# Fitting a nanobody to an AlpA family phage regulatory protein

This site poses a problem of mixed chemistry: tryptophan, leucine, proline and alanine offer greasy surface, but they lie among lysines, glutamates and backbone groups that give up water only at a cost. The target is an AlpA family phage regulatory protein from Pseudomonadota, and the binder is a 125-residue nanobody (VHH). Every structure and binding effect here is a computed estimate that only experiment could confirm.

Target sequence: MTTSADKNTFSPEEQFLRAWDVAKLLGISIPTVWRWAREGKLPKPVKISQRITVWKKTEIIPCVEALQAG

Starting nanobody: QVQLVETGGGLVQAGGSLRLSCAASGRSISTLIIAWFRQAPGTEREFVALIRSGGSTNYADSVKGRFVISRDNDKNMAYLQMNSLKSEDTAIYYCGAAFEPPGITYTKPRFYAYWGQGTQVTVSS

Structure prediction before any mutation:
């Protein structure tokens, strides 16, 4: 049933962050995480279930580094 | 979430001009910083120019006065007009996109979340 391509649709190295993880990394409030995502100042989150919404860590880390540099 | 594709590279004689284009898809670039970086063989990726969501620009000293960055949010495009080209401008040029939380300079590659595959610019003497 499964091909190599099918098994690679989700990489085990991919790391996902919830809103509180993003807020902690950026040093901002959870409401600000949601507001910045809506305003296009952060990546759009991915809904992985009805109640679980996450950000890809690889898309968030550049924002963290930018804030830390300033 | 954002794909970037560069076009417009090629071979040009010193003193000539080229216009590079960066086409974005997947998301509007209207809230993003768009930048060009370049890389010659055996060197690190070097900042060339950026344009912020509000339209303000910043240039590397080596290109200031010769290169002009612009954006067209309606077409989801950014451009680099390169004039008075020199042999030292020979490089692969990369378009990058960054999210703009407030308060920093975006002249280092590590601040950019998305990159194109690059377009070669070769300036012959």
């Amino acid at each position: 049933m499964t091909t190599s391509a099918d098994k690679n649709t989700f990489s085990p190295e991919e790391q996902f962050l919830r809103a509180w993880d993003v807020a902690k990394l950026l040093g901002i409030s959870i409401p600000t995480v949601w507001r910045w995502a809506r305003e296009g100042k952060l990546p759009k989150p991915v809904k992985i279930s009805q109640r679980i919404t996450v950000w890809k860590k690889t898309e968030i880390i550049p924002c963290v580094e930018a804030l830390q540099a300033g | 979430q954002v794909q970037l594709v560069e076009t417009g590279g090629g071979l040009v004689q010193a003193g000539g001009s080229l216009r590079l284009s960066c086409a974005a898809s997947g998301r509007s670039i209207s809230t993003l910083i768009i930048a060009w970086f370049r890389q010659a063989p055996g060197t690190e990726r070097e900042f060339v120019a950026l344009i912020r969501s509000g339209g303000s620009t910043n240039y590397a000293d080596s290109v200031k006065g010769r290169f002009v960055i612009s954006r067209d949010n309606d077409k989801n495009m950014a451009y680099l007009q390169m004039n008075s080209l020199k042999s030292e401008d020979t490089a692969i040029y990369y378009c990058g996109a960054a999210f703009e939380p407030p308060g920093i300079t975006y002249t280092k590659p590590r601040f950019y979340a998305y990159w194109g595959q690059g377009t070669q610019v070769t300036v012959s003497s």

Numbering runs sequentially along each chain, without an antibody numbering scheme. The nanobody initially meets the target mostly through CDR3, with help from CDR1 and its N-terminus. Each variant is built on and compared with the template, meaning the best design so far.

## 1. p.Phe99Asn

The p.Phe99Asn variant's affinity for the target is estimated to be far lower than the template's. Phe99, in CDR3, rests against the target's Lys41, Leu42, Pro43 and Cys63, whereas the asparagine version yields no reliable bound structure. A small polar amide is probably a poor replacement for a ring covering this largely nonpolar patch.

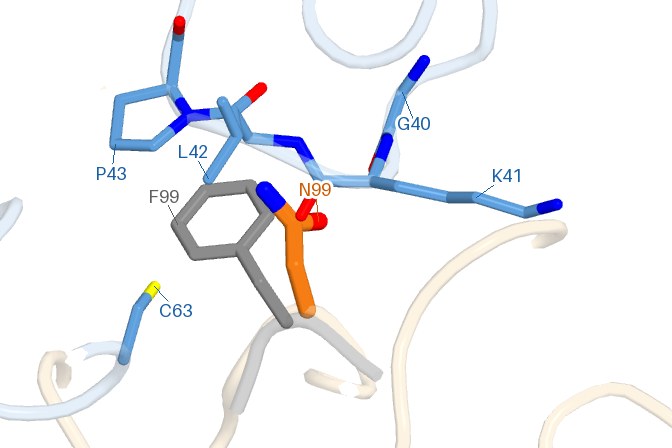
The p.Phe99Asn variant is overlaid on the earlier pose near target Gly40, Lys41, Leu42, Pro43 and Cys63, with the old side chain gray, the new one orange and target residues blue. Here and below, any dashes link polar atoms that lie close in one sampled model; the text follows the consensus of the predictions, so the two can differ.

## 2. p.Ile34Val

Think of p.Ile34Val as a neutral substitution for predicted binding. Neither side chain at this CDR1 position keeps in contact with the target. Trimming one carbon while retaining a branched hydrophobic group seems to go unnoticed, and the template keeps isoleucine.

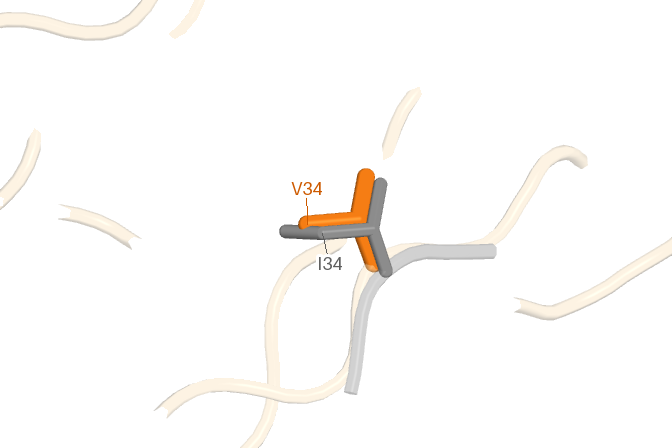
Close-up of p.Ile34Val, with no target residue near enough to draw.

## 3. p.Arg110Lys

In the model, p.Arg110Lys makes the nanobody bind about as well as before. Both arginine and lysine at this CDR3 position lie against the target's Glu65 and form a salt bridge with it, as suits long, positive side chains. The nanobody's Ile104 also picks up target Ala69, without evident benefit, so Arg110 stays.

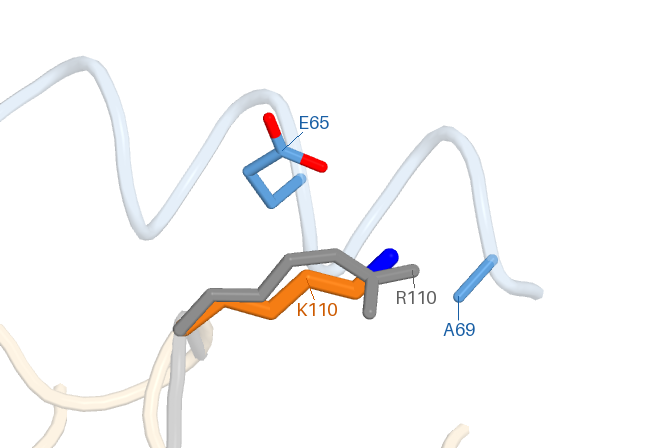
Close-up of p.Arg110Lys with target Glu65 and Ala69.

## 4. p.Glu100Ile

Applied to this nanobody, p.Glu100Ile is predicted to be detrimental to binding. Glu100 in CDR3 only grazes the target's Lys41, yet with isoleucine the complex cannot be modelled confidently. So faint a contact hardly explains the loss; branching next to the backbone might disturb the loop.

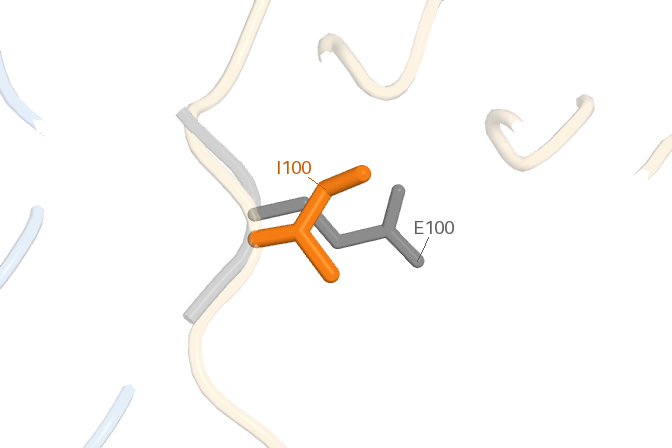
Close-up of p.Glu100Ile, where no target residue lies within drawing range.

## 5. p.Thr31Asn + p.Pro102Gly

The p.Thr31Asn + p.Pro102Gly variant's affinity is estimated to be far higher than the template's, and it becomes the new template. In CDR1, Asn31 still touches the target's Gly40 but lacks threonine's hydrogen bond to that backbone. In CDR3, Pro102 lay against target Trp36, while Gly102 merely brushes Leu67.

These thinner contacts do not explain the gain. Glycine may let the loop settle differently, since the neighbouring Pro101 now reaches target Cys63, but neither substitution can be credited alone.

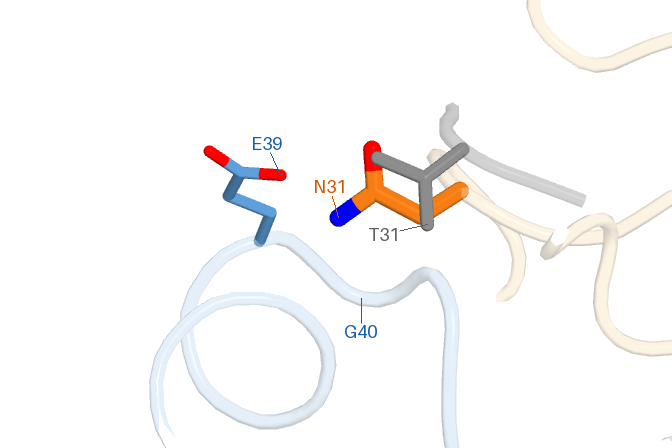
Close-up of p.Thr31Asn with target Glu39 and Gly40.

## 6. p.Glu100Met + p.Arg110Tyr

Think of p.Glu100Met + p.Arg110Tyr as a large downgrade to predicted binding. Met100 skims the target's Lys41 just as glutamate does. Tyr110 stays against target Glu65 but, being uncharged, cannot keep the salt bridge. That is the visible difference, although with two changes at once it need not be the cause.

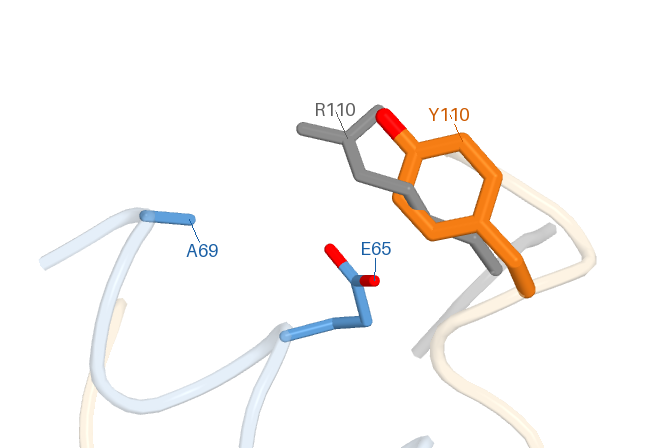
Close-up of p.Arg110Tyr with target Glu65 and Ala69.

## 7. p.Phe99Tyr

In the model, p.Phe99Tyr leaves binding essentially unchanged. Tyrosine covers the same target residues as phenylalanine: Lys41, Leu42, Pro43 and Cys63. The shared six-membered ring appears to do the work, with the hydroxyl tolerated but unrewarded. The template retains Phe99.

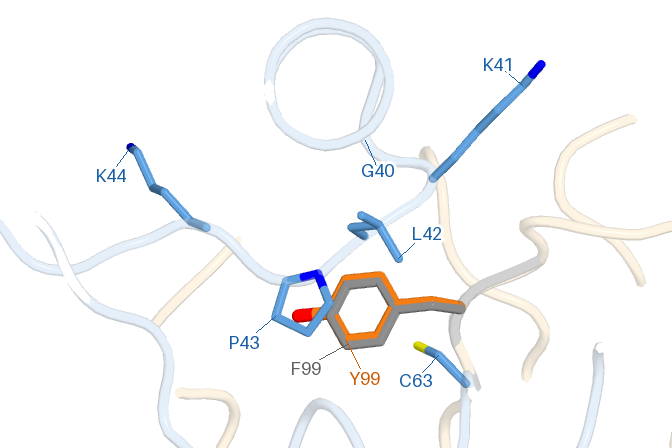
Close-up of p.Phe99Tyr with target Gly40 through Lys44 and Cys63.

## 8. p.Gly102Thr

Applied to the template, p.Gly102Thr is predicted to be neutral for binding. Threonine makes fuller contact with the target's Leu67 than glycine does, while the nanobody's Pro101 loses target Cys63, so the two effects may cancel. Glycine stays, though its special flexibility does not seem essential here.

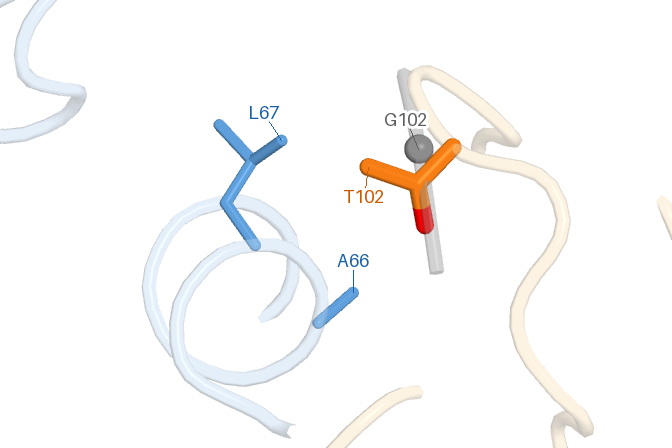
Close-up of p.Gly102Thr with target Ala66 and Leu67.

## 9. p.Glu100Tyr + p.Gly103Asp

The p.Glu100Tyr + p.Gly103Asp variant's affinity is estimated to be close to the template's, and it is not adopted. Position 100 remains at the fringe of the target's Lys41, CDR3 position 103 makes no lasting contact either way, and the nanobody's Asn31 slips off target Gly40. A negative charge at 100 therefore looks dispensable, unless the new aspartate is compensating.

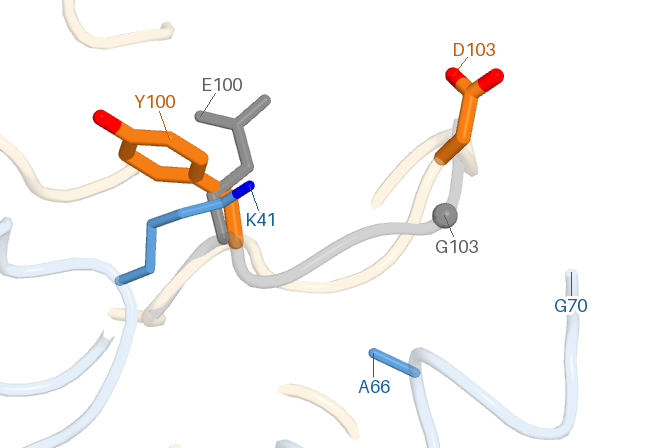
Close-up of p.Glu100Tyr + p.Gly103Asp with target Lys41, Ala66 and Gly70.

## 10. p.Gly102Asp

Think of p.Gly102Asp as a severe downgrade to predicted binding. Glycine sits at the edge of the target's Leu67, and aspartate leaves no trustworthy pose to inspect. Because similarly sized threonine is tolerated, charge is the likelier problem: a carboxylate is costly to strip of water beside a leucine.

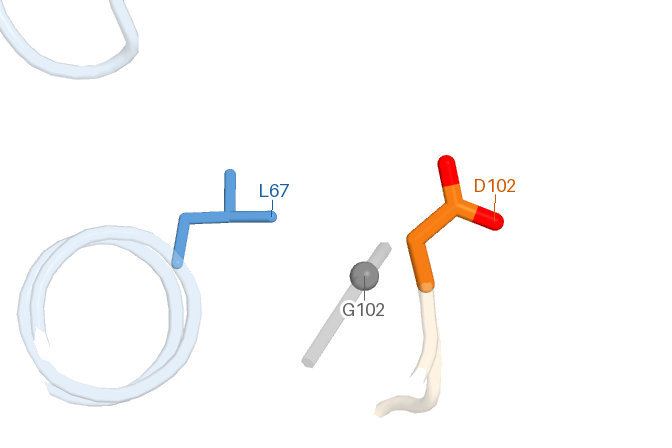
Close-up of p.Gly102Asp with target Leu67.

## 11. p.Pro101Tyr

In the model, p.Pro101Tyr makes the nanobody bind better, and this variant becomes the template. Proline at this CDR3 position contacts the target's Trp36, Cys63 and Leu67. Tyrosine keeps them, adds Ala66 and hydrogen bonds to the backbone of Lys41. It plausibly suits the spot by pairing a ring for the nonpolar surface with a hydroxyl able to satisfy a backbone group.

The surroundings shift too. The nanobody's Arg27 gains a hydrogen bond to the target's Leu42 backbone, and Phe99 takes up the Gly40 contact that Asn31 loses. Nanobody Tyr114 drops its hydrogen bond to target Glu59.

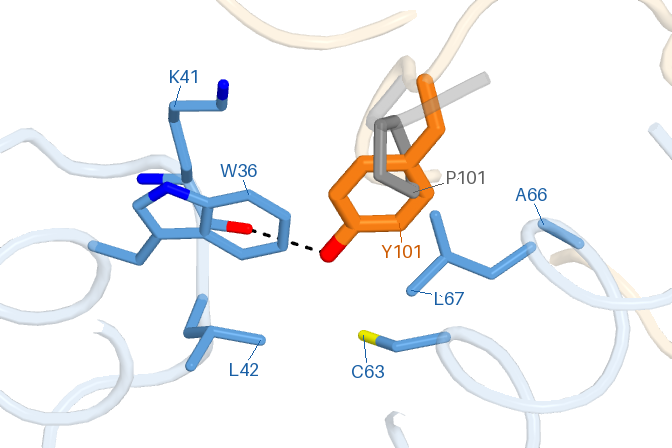
Close-up of p.Pro101Tyr, the old binder overlaid on the new pose, with target Trp36, Lys41, Leu42, Cys63, Ala66 and Leu67.

## 12. p.Phe99Trp

Applied to the template, p.Phe99Trp is predicted to be highly detrimental to binding. Tryptophan still meets the target's Lys41, Leu42, Pro43 and Cys63 but loses Gly40, while nanobody Tyr114 recovers its hydrogen bond to target Glu59. Those modest changes do not account for so large a drop. The fused rings may be too bulky for a space that accepts phenylalanine and tyrosine.

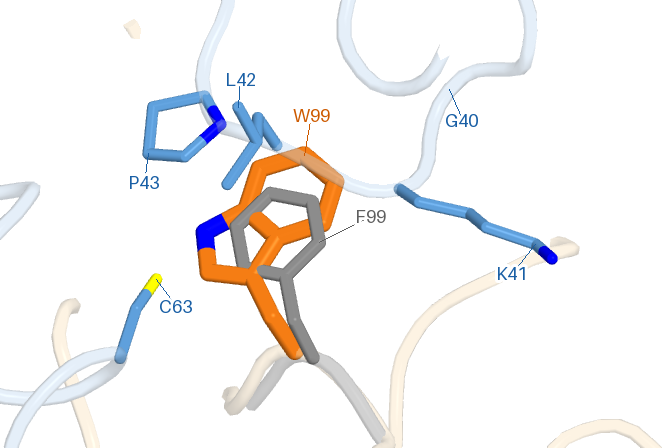
Close-up of p.Phe99Trp with target Gly40 through Pro43 and Cys63.

## 13. p.Tyr101Trp

The p.Tyr101Trp variant's affinity is estimated to be lower than the template's. Tryptophan touches the target's Trp36 and Lys41 but gives up Cys63, Ala66, Leu67 and the backbone hydrogen bond. The returning bond between nanobody Tyr114 and target Glu59 does not make up for this. The larger ring apparently cannot sit where tyrosine does, spanning the target's two helices.

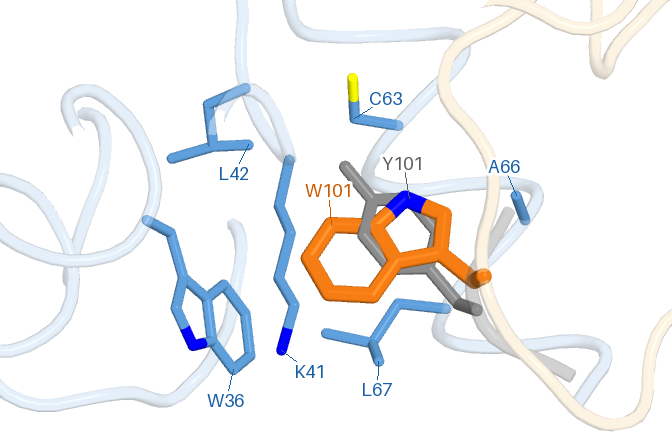
Close-up of p.Tyr101Trp with target Trp36, Lys41, Leu42, Cys63, Ala66 and Leu67.

## 14. p.Tyr112Phe

Think of p.Tyr112Phe as making no real difference to predicted binding. Either ring at this CDR3 position has only glancing contact with the target's Pro62. The hydroxyl appears to contribute little to the interface, and the template keeps tyrosine.

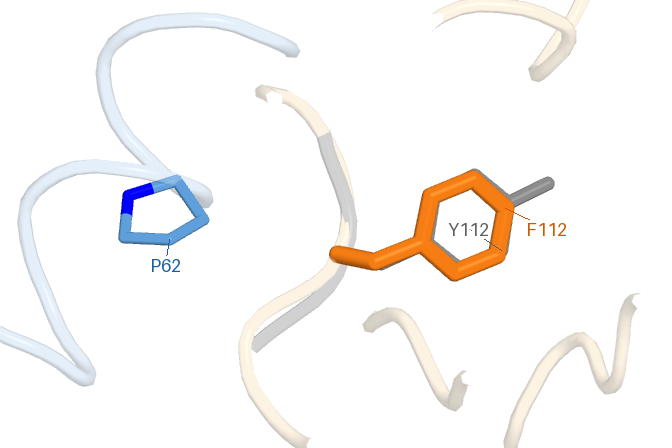
Close-up of p.Tyr112Phe with target Pro62.

## 15. p.Arg110Thr

In the model, p.Arg110Thr leaves the nanobody binding much as before, so arginine remains. Threonine forfeits the salt bridge and only just reaches the target's Glu65 and Pro62. That ion pair seems to be worth little, perhaps because water competes for both charges. Losing it is thus unlikely by itself to explain variant 6.

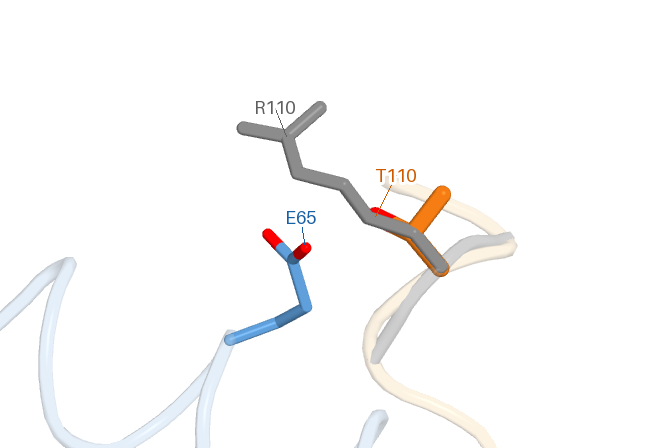
Close-up of p.Arg110Thr with target Glu65.

## 16. p.Phe99Ser

Applied to the template, p.Phe99Ser is predicted to be very damaging to binding. Phenylalanine spans the target's Gly40 to Pro43 loop and Cys63, whereas serine gives no dependable complex. As with asparagine, a small polar group probably leaves this patch uncovered, and having Tyr101 nearby does not rescue it.

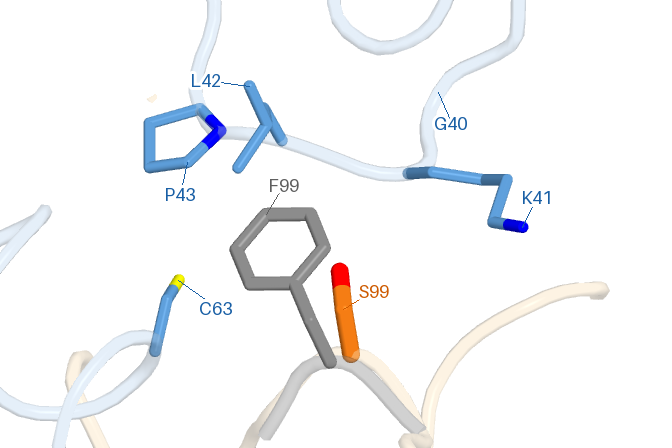
The p.Phe99Ser variant is overlaid on the earlier pose near target Gly40 through Pro43 and Cys63.

## 17. p.Ile104Asn

The p.Ile104Asn variant's affinity is estimated to be higher than the template's, and it is carried forward. Isoleucine at this CDR3 position leans on the target's Ala66 and Ala69; asparagine instead hydrogen bonds to the Ala66 backbone. Near the end of a helix, backbone carbonyls can lack their usual partners, so an amide may do more here than a hydrocarbon resting on small alanines.

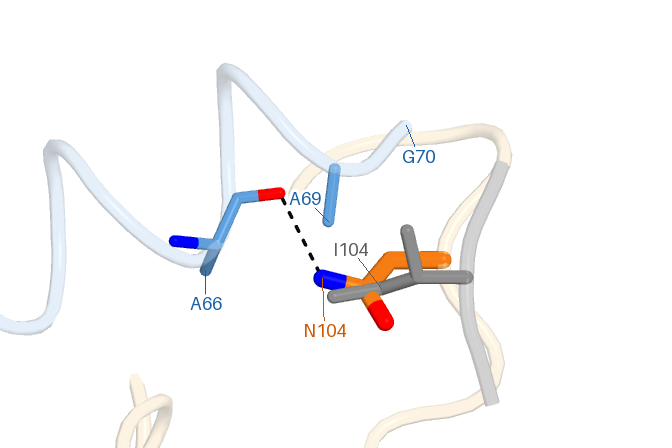
Close-up of p.Ile104Asn with target Ala66, Ala69 and Gly70.

## 18. p.Tyr112Leu + p.Tyr114Lys

Think of p.Tyr112Leu + p.Tyr114Lys as a major downgrade to predicted binding. In this template, Tyr112 grazes the target's Pro62, while Tyr114, also in CDR3, both lies against and hydrogen bonds to target Glu59. The variant has no credible pose, although lysine could in principle pair with glutamate. Losing either ring might weaken the interface or unsettle the loop, and the two effects cannot be separated.

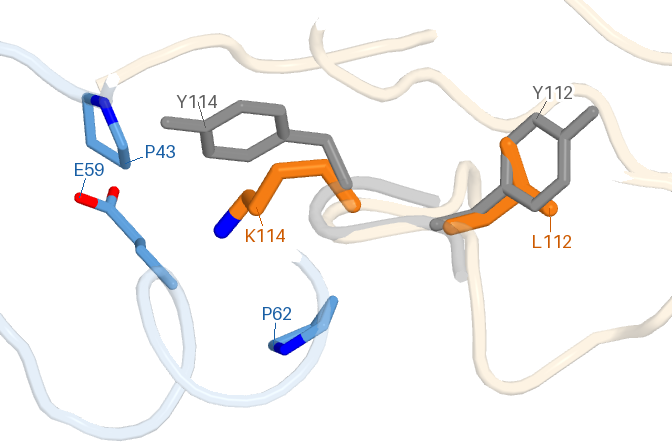
The p.Tyr112Leu + p.Tyr114Lys variant is overlaid on the earlier pose near target Pro43, Glu59 and Pro62.

## 19. p.Phe99Tyr + p.Tyr114Ser

In the model, p.Phe99Tyr + p.Tyr114Ser makes the nanobody bind worse. Tyr99 preserves phenylalanine's contacts, but Ser114 loses touch with the target. New contacts from nanobody Arg27 to target Lys44, and from nanobody Ala113 to target Glu59, do not compensate. Since p.Phe99Tyr alone is neutral in variant 7, the serine is the likelier cause, though that comparison uses an earlier template.

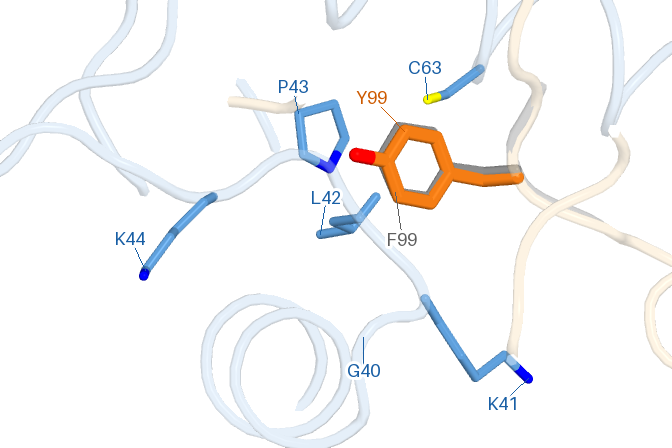
Close-up of p.Phe99Tyr with target Gly40 through Lys44 and Cys63.

## What this target wants from a binder

The best design overall is variant 17, carrying p.Thr31Asn + p.Pro101Tyr + p.Pro102Gly + p.Ile104Asn. It is predicted to bind far better than the starting nanobody, with a confidently modelled interface.

Final nanobody: QVQLVETGGGLVQAGGSLRLSCAASGRSISNLIIAWFRQAPGTEREFVALIRSGGSTNYADSVKGRFVISRDNDKNMAYLQMNSLKSEDTAIYYCGAAFEYGGNTYTKPRFYAYWGQGTQVTVSS

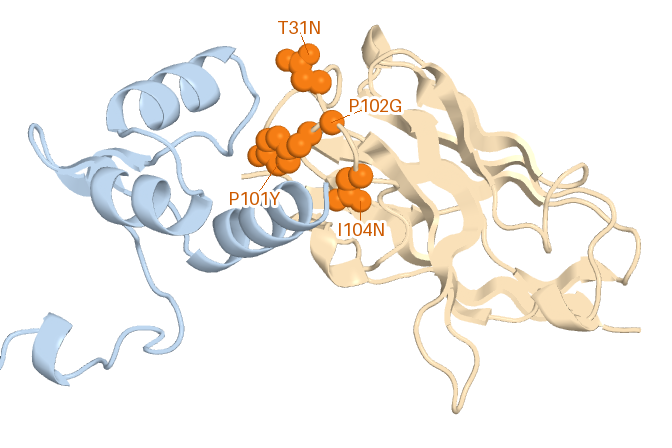
The whole final complex, with the target pale blue, the binder pale orange and the side chains that differ from the start as orange spheres.

The predictions favor an interface carried by CDR3 and centred on two aromatic rings of the right size. Binder position 99 suits phenylalanine or tyrosine, covering the target's Gly40 to Pro43 loop and Cys63. Position 101 suits tyrosine, which lies against target Trp36, Cys63, Ala66 and Leu67 while hydrogen bonding to the Lys41 backbone. Position 104 favors asparagine, which engages the target's Ala66 backbone.

Around this core, the binder's Tyr106 and Phe111 cover target Ala66, with Phe111 also reaching Glu65 and Ala69, and binder Ala113 meets target Pro62; none of these three is varied. Tyr114 against target Glu59 looks worth keeping, on evidence from paired substitutions only. Position 102 accepts small, uncharged glycine or threonine, and position 110 does not appear to need its salt bridge.

The predictions argue against small polar residues at binder position 99, tryptophan at 99 or 101, isoleucine at 100 and aspartate at 102. They favor close-fitting rings on the nonpolar surface and neutral hydrogen bonds to the target's backbone over extra bulk or charge.